# A minibinder interface on a PTS EIIB type-3 domain

## The starting design and how it sits

The starting design is a 69-residue minibinder against the PTS EIIB type-3 domain-containing protein of Levilactobacillus koreensis. Every structure and outcome here is computed, and none is measured.

Target sequence: MTRDKLRRLHQRAHPMNFTDWLPADGKDVLTGKHILIVAWQQTQTLNQALRSFGASPTIVNNHEKSIPWITQQATGQQTDLTFLMSEGLSHAVLVTLTKEQINSRPDIRLVYHQSPADIVNQAYQYFKDLERQQIT

Starting binder sequence: SNEPVISMDEMKRIAEEEFRRAGVDVREALRYIEAYIRGVKRRTGRDALTAEEVETARPMIPLVIRQLQ

The binder meets the target with its second and third helices. On helix 2, Glu28, Arg31, Tyr32 and Ala35 surround target Tyr112, while Arg42 and Arg43 reach the loop carrying target Glu87. On helix 3, Glu52 and Thr56 touch target His91, and Met60, Leu63 and Gln67 lie against the strand carrying target Leu110. Binder Arg66 hydrogen-bonds to the target backbone nearby.

Each variant is made by editing the reference, meaning the best binder design so far, and is compared with it.

## The backbone near Asn103 and the Tyr112 and Glu87 loops

Following the edit of Arg66 to Ile, the binder is predicted to bind far more weakly. In the reference, this arginine hydrogen-bonds to the backbone of target Asn103, Arg105 and Ile108. Its long side chain ends in donors well suited to backbone carbonyls, whereas isoleucine is short and has none. Losing those bonds is the likely cause, although the variant cannot be placed reliably on the target.

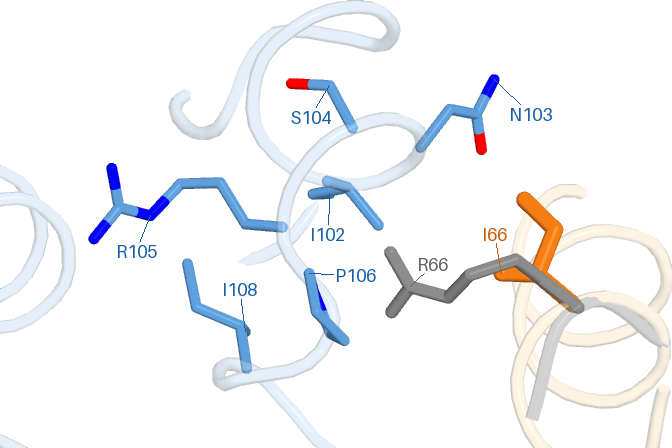
Binder Arg66 to Ile, overlaid on the earlier design's pose, with the old side chain gray, the new one orange and target residues, including Asn103, Arg105 and Ile108, blue. Throughout, dashed lines are the polar contacts of just the one model drawn; a bond that most other predictions lack is treated as absent in the text.

Glu28 to Gln is evaluated for its effect on binding, and the predicted call is strongly unfavorable. The glutamate rests against target Tyr112 and hydrogen-bonds to it, while the variant has no dependable binding mode. Glutamine is almost the same size but neutral, which suggests that the charge matters, perhaps because a carboxylate is the better hydrogen-bond acceptor.

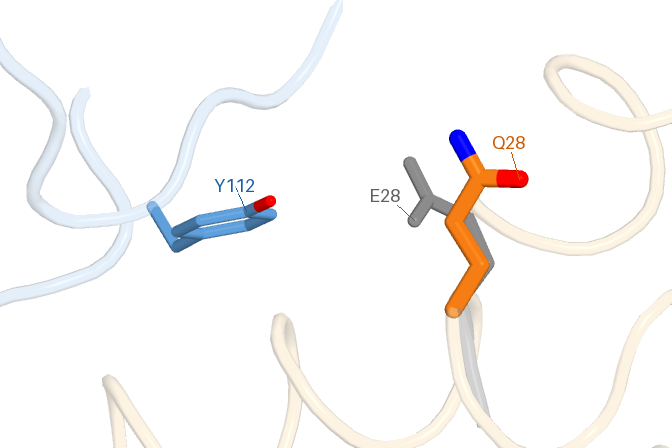
Binder Glu28 to Gln beside target Tyr112.

Against the target, the Ala35 to Asn variant is predicted to perform worse than the reference. Alanine sets its methyl group against target Tyr112. Asparagine keeps that contact and also touches target Glu87, but on the other helix binder Thr56 loses its hydrogen bond to target His91. A larger, polar side chain here may shift how the whole binder sits.

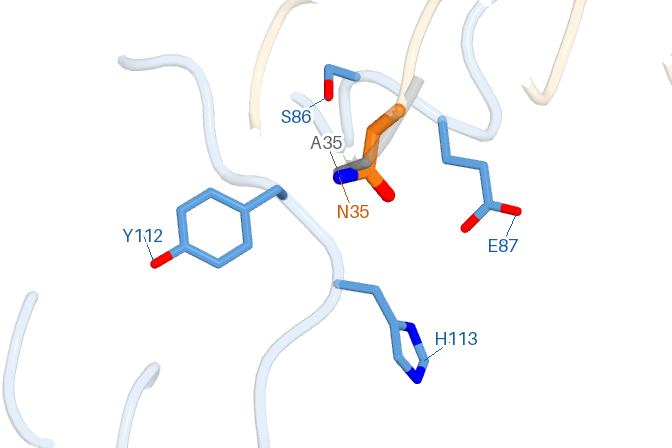
Binder Ala35 to Asn among target Ser86, Glu87, Tyr112 and His113.

Carrying Glu28 to Ile and Tyr32 to Leu, the binder is modelled as binding far worse than the reference, with no well-defined position on the target. Isoleucine cannot make the glutamate's hydrogen bond to target Tyr112, and leucine lacks the broad ring that the binder's tyrosine lays across target Leu110, Val111 and Tyr112. Either loss could be responsible.

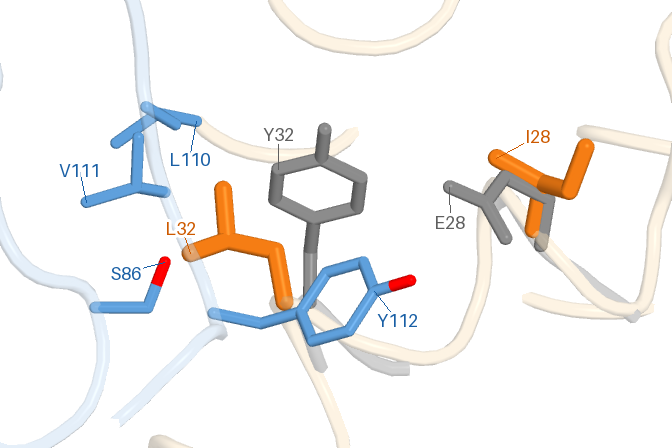
Binder Glu28 to Ile and Tyr32 to Leu, overlaid on the earlier design's pose near target Leu110, Val111 and Tyr112.

With Arg31 to Phe, the design is expected to be a much weaker binder than the reference. The arginine lies against target Tyr112, and cationic groups often pair well with aromatic rings. A rigid phenyl ring may fit this spot less easily than a flexible chain, but there is no trustworthy complex in which to check that.

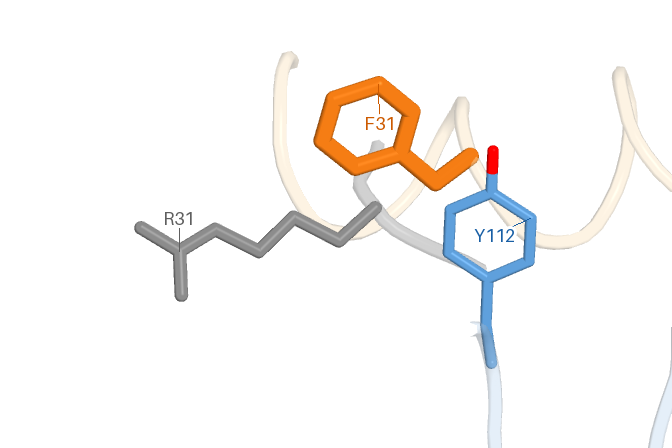
Binder Arg31 to Phe next to target Tyr112.

The computed verdict on Arg43 to Ile is greatly reduced binding. The arginine both leans on target Trp40 and hydrogen-bonds to the backbone of target Glu87. Isoleucine cannot donate that bond and may be too short to reach the tryptophan, which could explain why the variant's placement becomes uncertain. The starting design remains the reference.

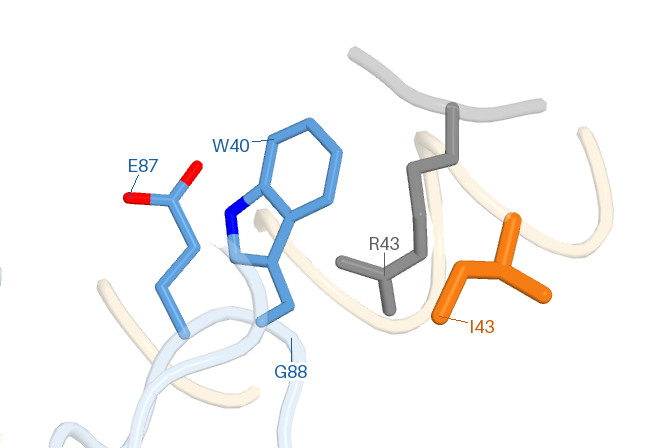
Binder Arg43 to Ile near target Trp40, Glu87 and Gly88.

## The Leu110 strand and neighbouring loops

Following Leu63 to Ile and Val64 to Ile, the binder is predicted to bind more strongly. Position 63 keeps its contact with target Leu110. At position 64, valine only grazes that leucine, while isoleucine, one carbon larger, rests against it. Fuller hydrophobic cover of the strand is a plausible reason, though neither edit is tested alone. Both are carried forward in the new reference.

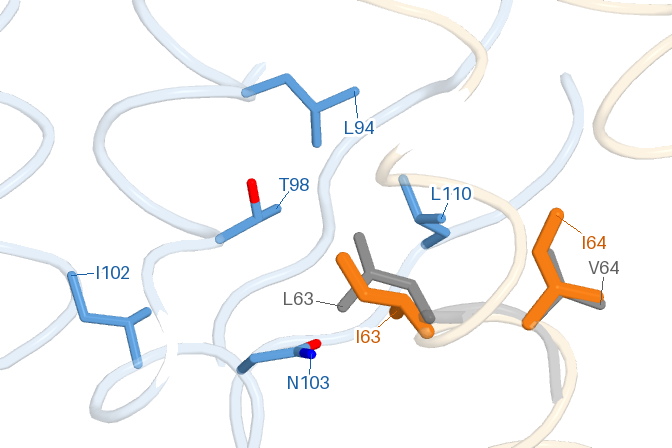
Binder Leu63 to Ile and Val64 to Ile with target Leu94, Thr98, Ile102, Asn103 and Leu110.

Tyr32 to Met and Arg43 to Gly are evaluated together, and the predicted call is strongly unfavorable. No reliable complex emerges. Methionine replaces the flat ring spanning target Leu110 to Tyr112 with a flexible chain. Glycine removes the side chain that reaches target Trp40 and Glu87, and it also tends to destabilize helices. These possible effects cannot be separated.

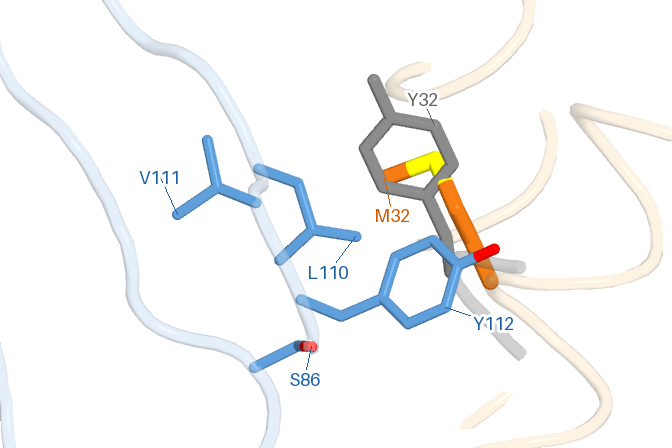
Binder Tyr32 to Met near target Ser86, Leu110, Val111 and Tyr112.

Against the target, the variant with Tyr32 to His and Arg43 to Tyr is predicted to perform far worse than the reference, and its contacts are too uncertain to read. Histidine offers target Leu110 and Val111 a smaller, more polar ring than tyrosine does. At binder position 43, tyrosine lacks the charged tip that arginine brings to the Glu87 loop. Aromatic rings at both positions are apparently not enough.

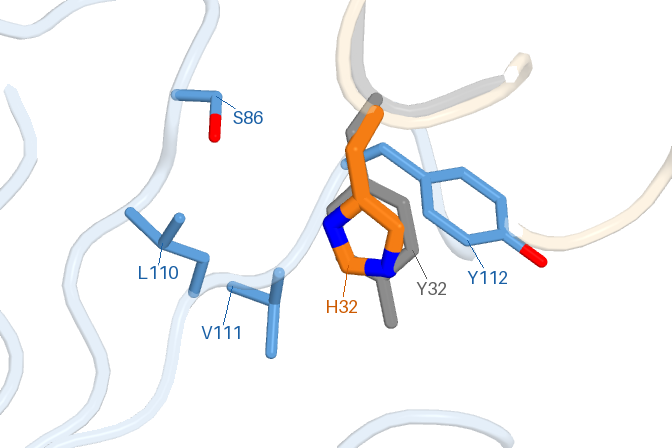
Binder Tyr32 to His near target Ser86, Leu110, Val111 and Tyr112.

## The helix from His91 to Thr98

Carrying Pro59 to Tyr, the binder is modelled as binding far better than the reference. Proline touches target Leu94 and Thr98, and tyrosine keeps both while extending to Val95. The large ring probably covers this mostly nonpolar helix face more fully, and removing a proline may also let helix 3 take a more regular shape.

Contacts change elsewhere too. Binder Tyr36 now meets target Leu89, and binder Ala35 meets target Glu87. The salt bridge to that glutamate passes from binder Arg42 to Arg38, while binder Thr56 loses its hydrogen bond to target His91. The gain may therefore reflect a wider resettling of the interface. This variant becomes the reference.

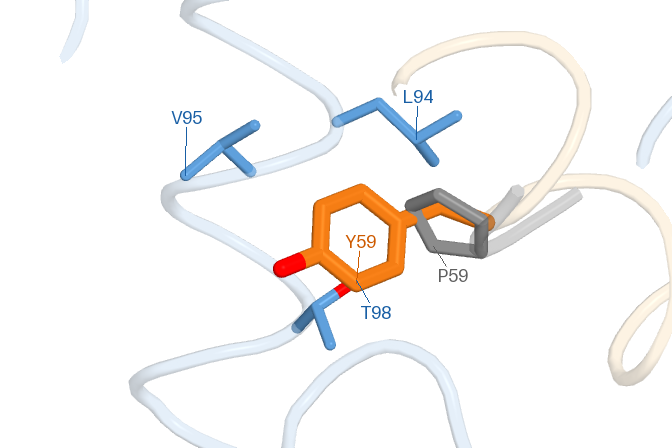
Binder Pro59 to Tyr with target Leu94, Val95 and Thr98.

With Val40 to Asn and Glu52 to Ala, the design is expected to be a weaker binder than the reference. Valine only brushes target Glu87, and asparagine makes no lasting contact. Glutamate lies against target His91, which alanine scarcely reaches. Binder Thr56 regains its hydrogen bond to His91 but leaves target Leu89, binder Glu55 loses its own bond to His91, and binder Arg43 leaves target Trp40. Thinner cover of the histidine may contribute, but neither edit can be singled out.

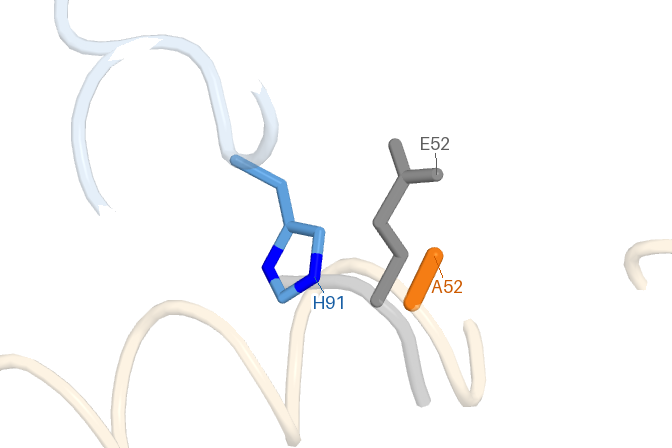
Binder Glu52 to Ala beside target His91.

The computed verdict on Glu55 to Tyr is reduced binding. Glutamate touches target His91 and hydrogen-bonds to it, whereas tyrosine only touches it. Binder Thr56 also comes away from target Leu89 and His91, although binder Arg66 gains contact with target Asn103. The histidine seems better served here by a carboxylate partner than by a bulky ring.

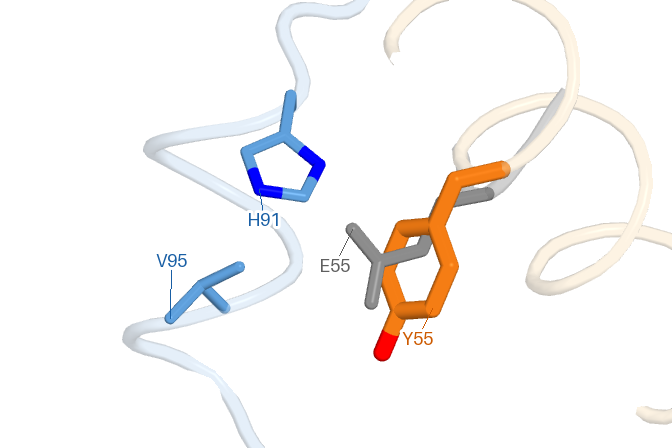
Binder Glu55 to Tyr near target His91 and Val95.

## Around Glu87, Leu89 and Leu110

Following Arg38 to Asn, the binder is predicted to bind about as strongly as before. The salt bridge to target Glu87 disappears, and the shorter asparagine finds no consistent partner. The bridge may add little net stability, as is common when water competes for the charges. The reference keeps Arg38.

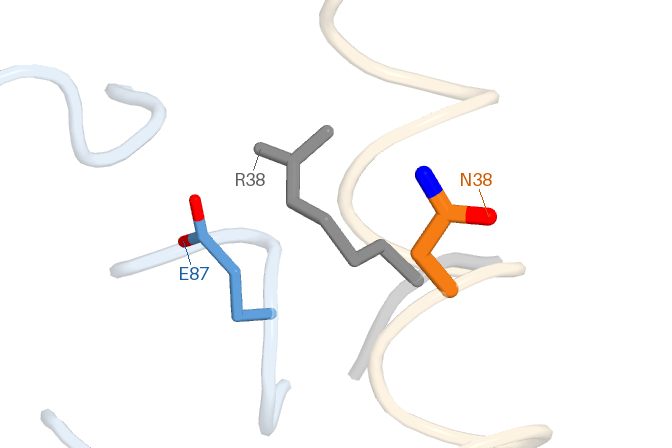
Binder Arg38 to Asn near target Glu87.

Gln67 to Tyr is evaluated, and the predicted call is strongly unfavorable. Glutamine lies along target Arg109 and Leu110 and hydrogen-bonds to the Leu110 backbone. A slim amide is a natural partner for a strand's free backbone groups, and tyrosine probably cannot reproduce that geometry. The variant has no dependable binding mode.

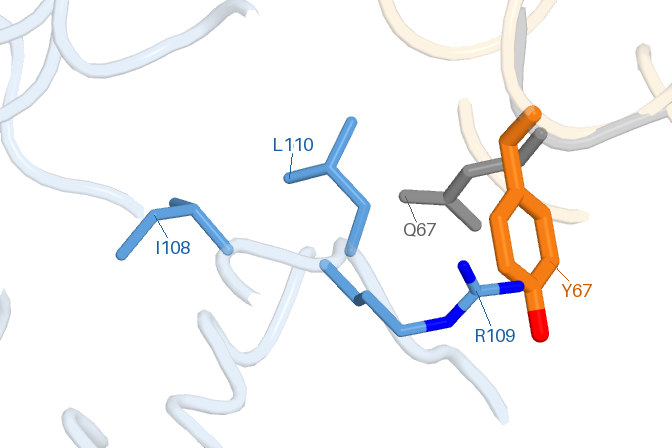
Binder Gln67 to Tyr, overlaid on the earlier design's pose beside target Ile108, Arg109 and Leu110.

Against the target, the variant with Arg31 to Ile and Arg43 to Tyr is predicted to perform worse than the reference. The isoleucine still touches target Tyr112 and the new tyrosine still touches target Trp40, while binder Arg66 gains contact with target Asn103. However, the hydrogen bond to the target's Glu87 backbone is gone, and binder Glu28 loses both its bond and its contact with Tyr112. A modelled complex can thus form without either arginine on this reference, but the lost polar interactions seem costly. Each edit's share is unknown.

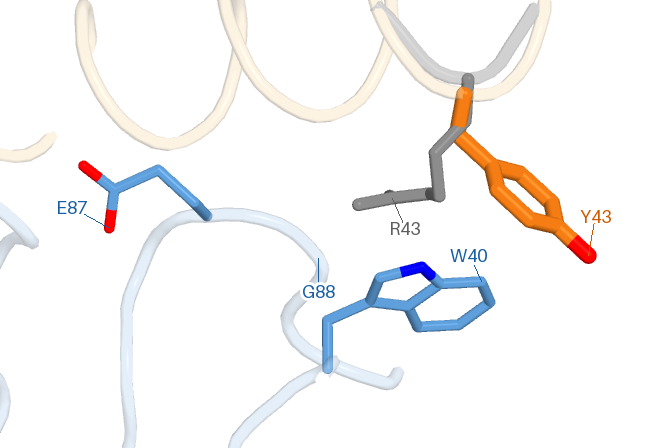
Binder Arg43 to Tyr near target Trp40, Glu87 and Gly88.

Carrying Thr56 to Leu, the binder is modelled as binding far worse than the reference. Threonine touches target Leu89 and His91, and leucine adds Ser90 and Leu94. Binder Arg66 gains contact with target Asn103, while binder Tyr36 loses target Leu89. The extra bulk may crowd the interface, but the contacts do not explain so large a drop.

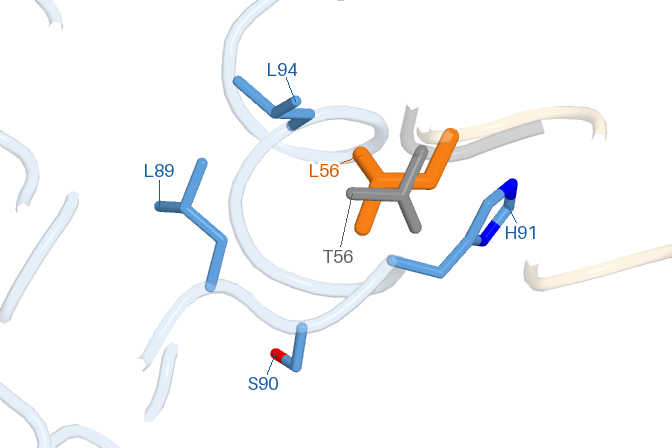
Binder Thr56 to Leu among target Leu89, Ser90, His91 and Leu94.

## The whole interface

The best design overall carries Pro59 to Tyr, Leu63 to Ile and Val64 to Ile. It is predicted to bind far better than the starting design, and its interface is modelled with confidence.

Final binder sequence: SNEPVISMDEMKRIAEEEFRRAGVDVREALRYIEAYIRGVKRRTGRDALTAEEVETARYMIPIIIRQLQ

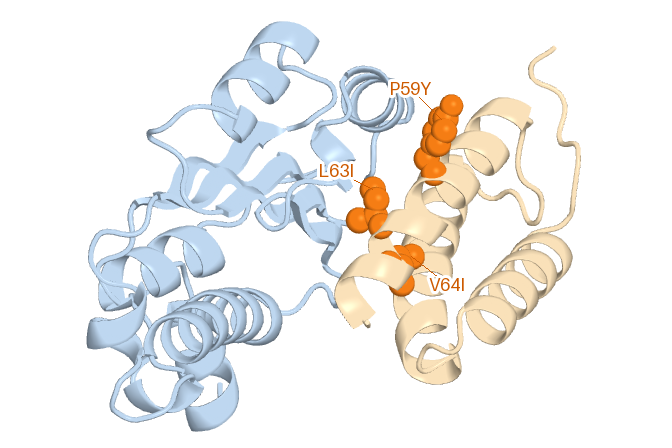
The final complex, with the target pale blue, the binder pale orange and the side chains that differ from the start as orange spheres.

On binder helix 3, the predictions favor a large ring, Tyr59, over target Leu94, Val95 and Thr98, and the branched hydrophobic pair Ile63 and Ile64 against target Leu110. Beside these, they favor side chains that hydrogen-bond to the target backbone, namely Arg66 and Gln67. Around target His91, they favor an acidic Glu55 and a small Thr56, with less direct support for Glu52.

On binder helix 2, they favor surrounding target Tyr112 with acidic Glu28, flexible Arg31, small Ala35 and aromatic Tyr32, though the last is only ever edited alongside another residue. Binder Arg43 supplies the reach and the donors for target Trp40 and the Glu87 backbone, whereas the salt bridge from binder Arg38 appears dispensable. The predictions argue against trading the hydrogen-bonding side chains for nonpolar or aromatic ones, and against added bulk at binder positions 35 and 56, even when it touches more of the target.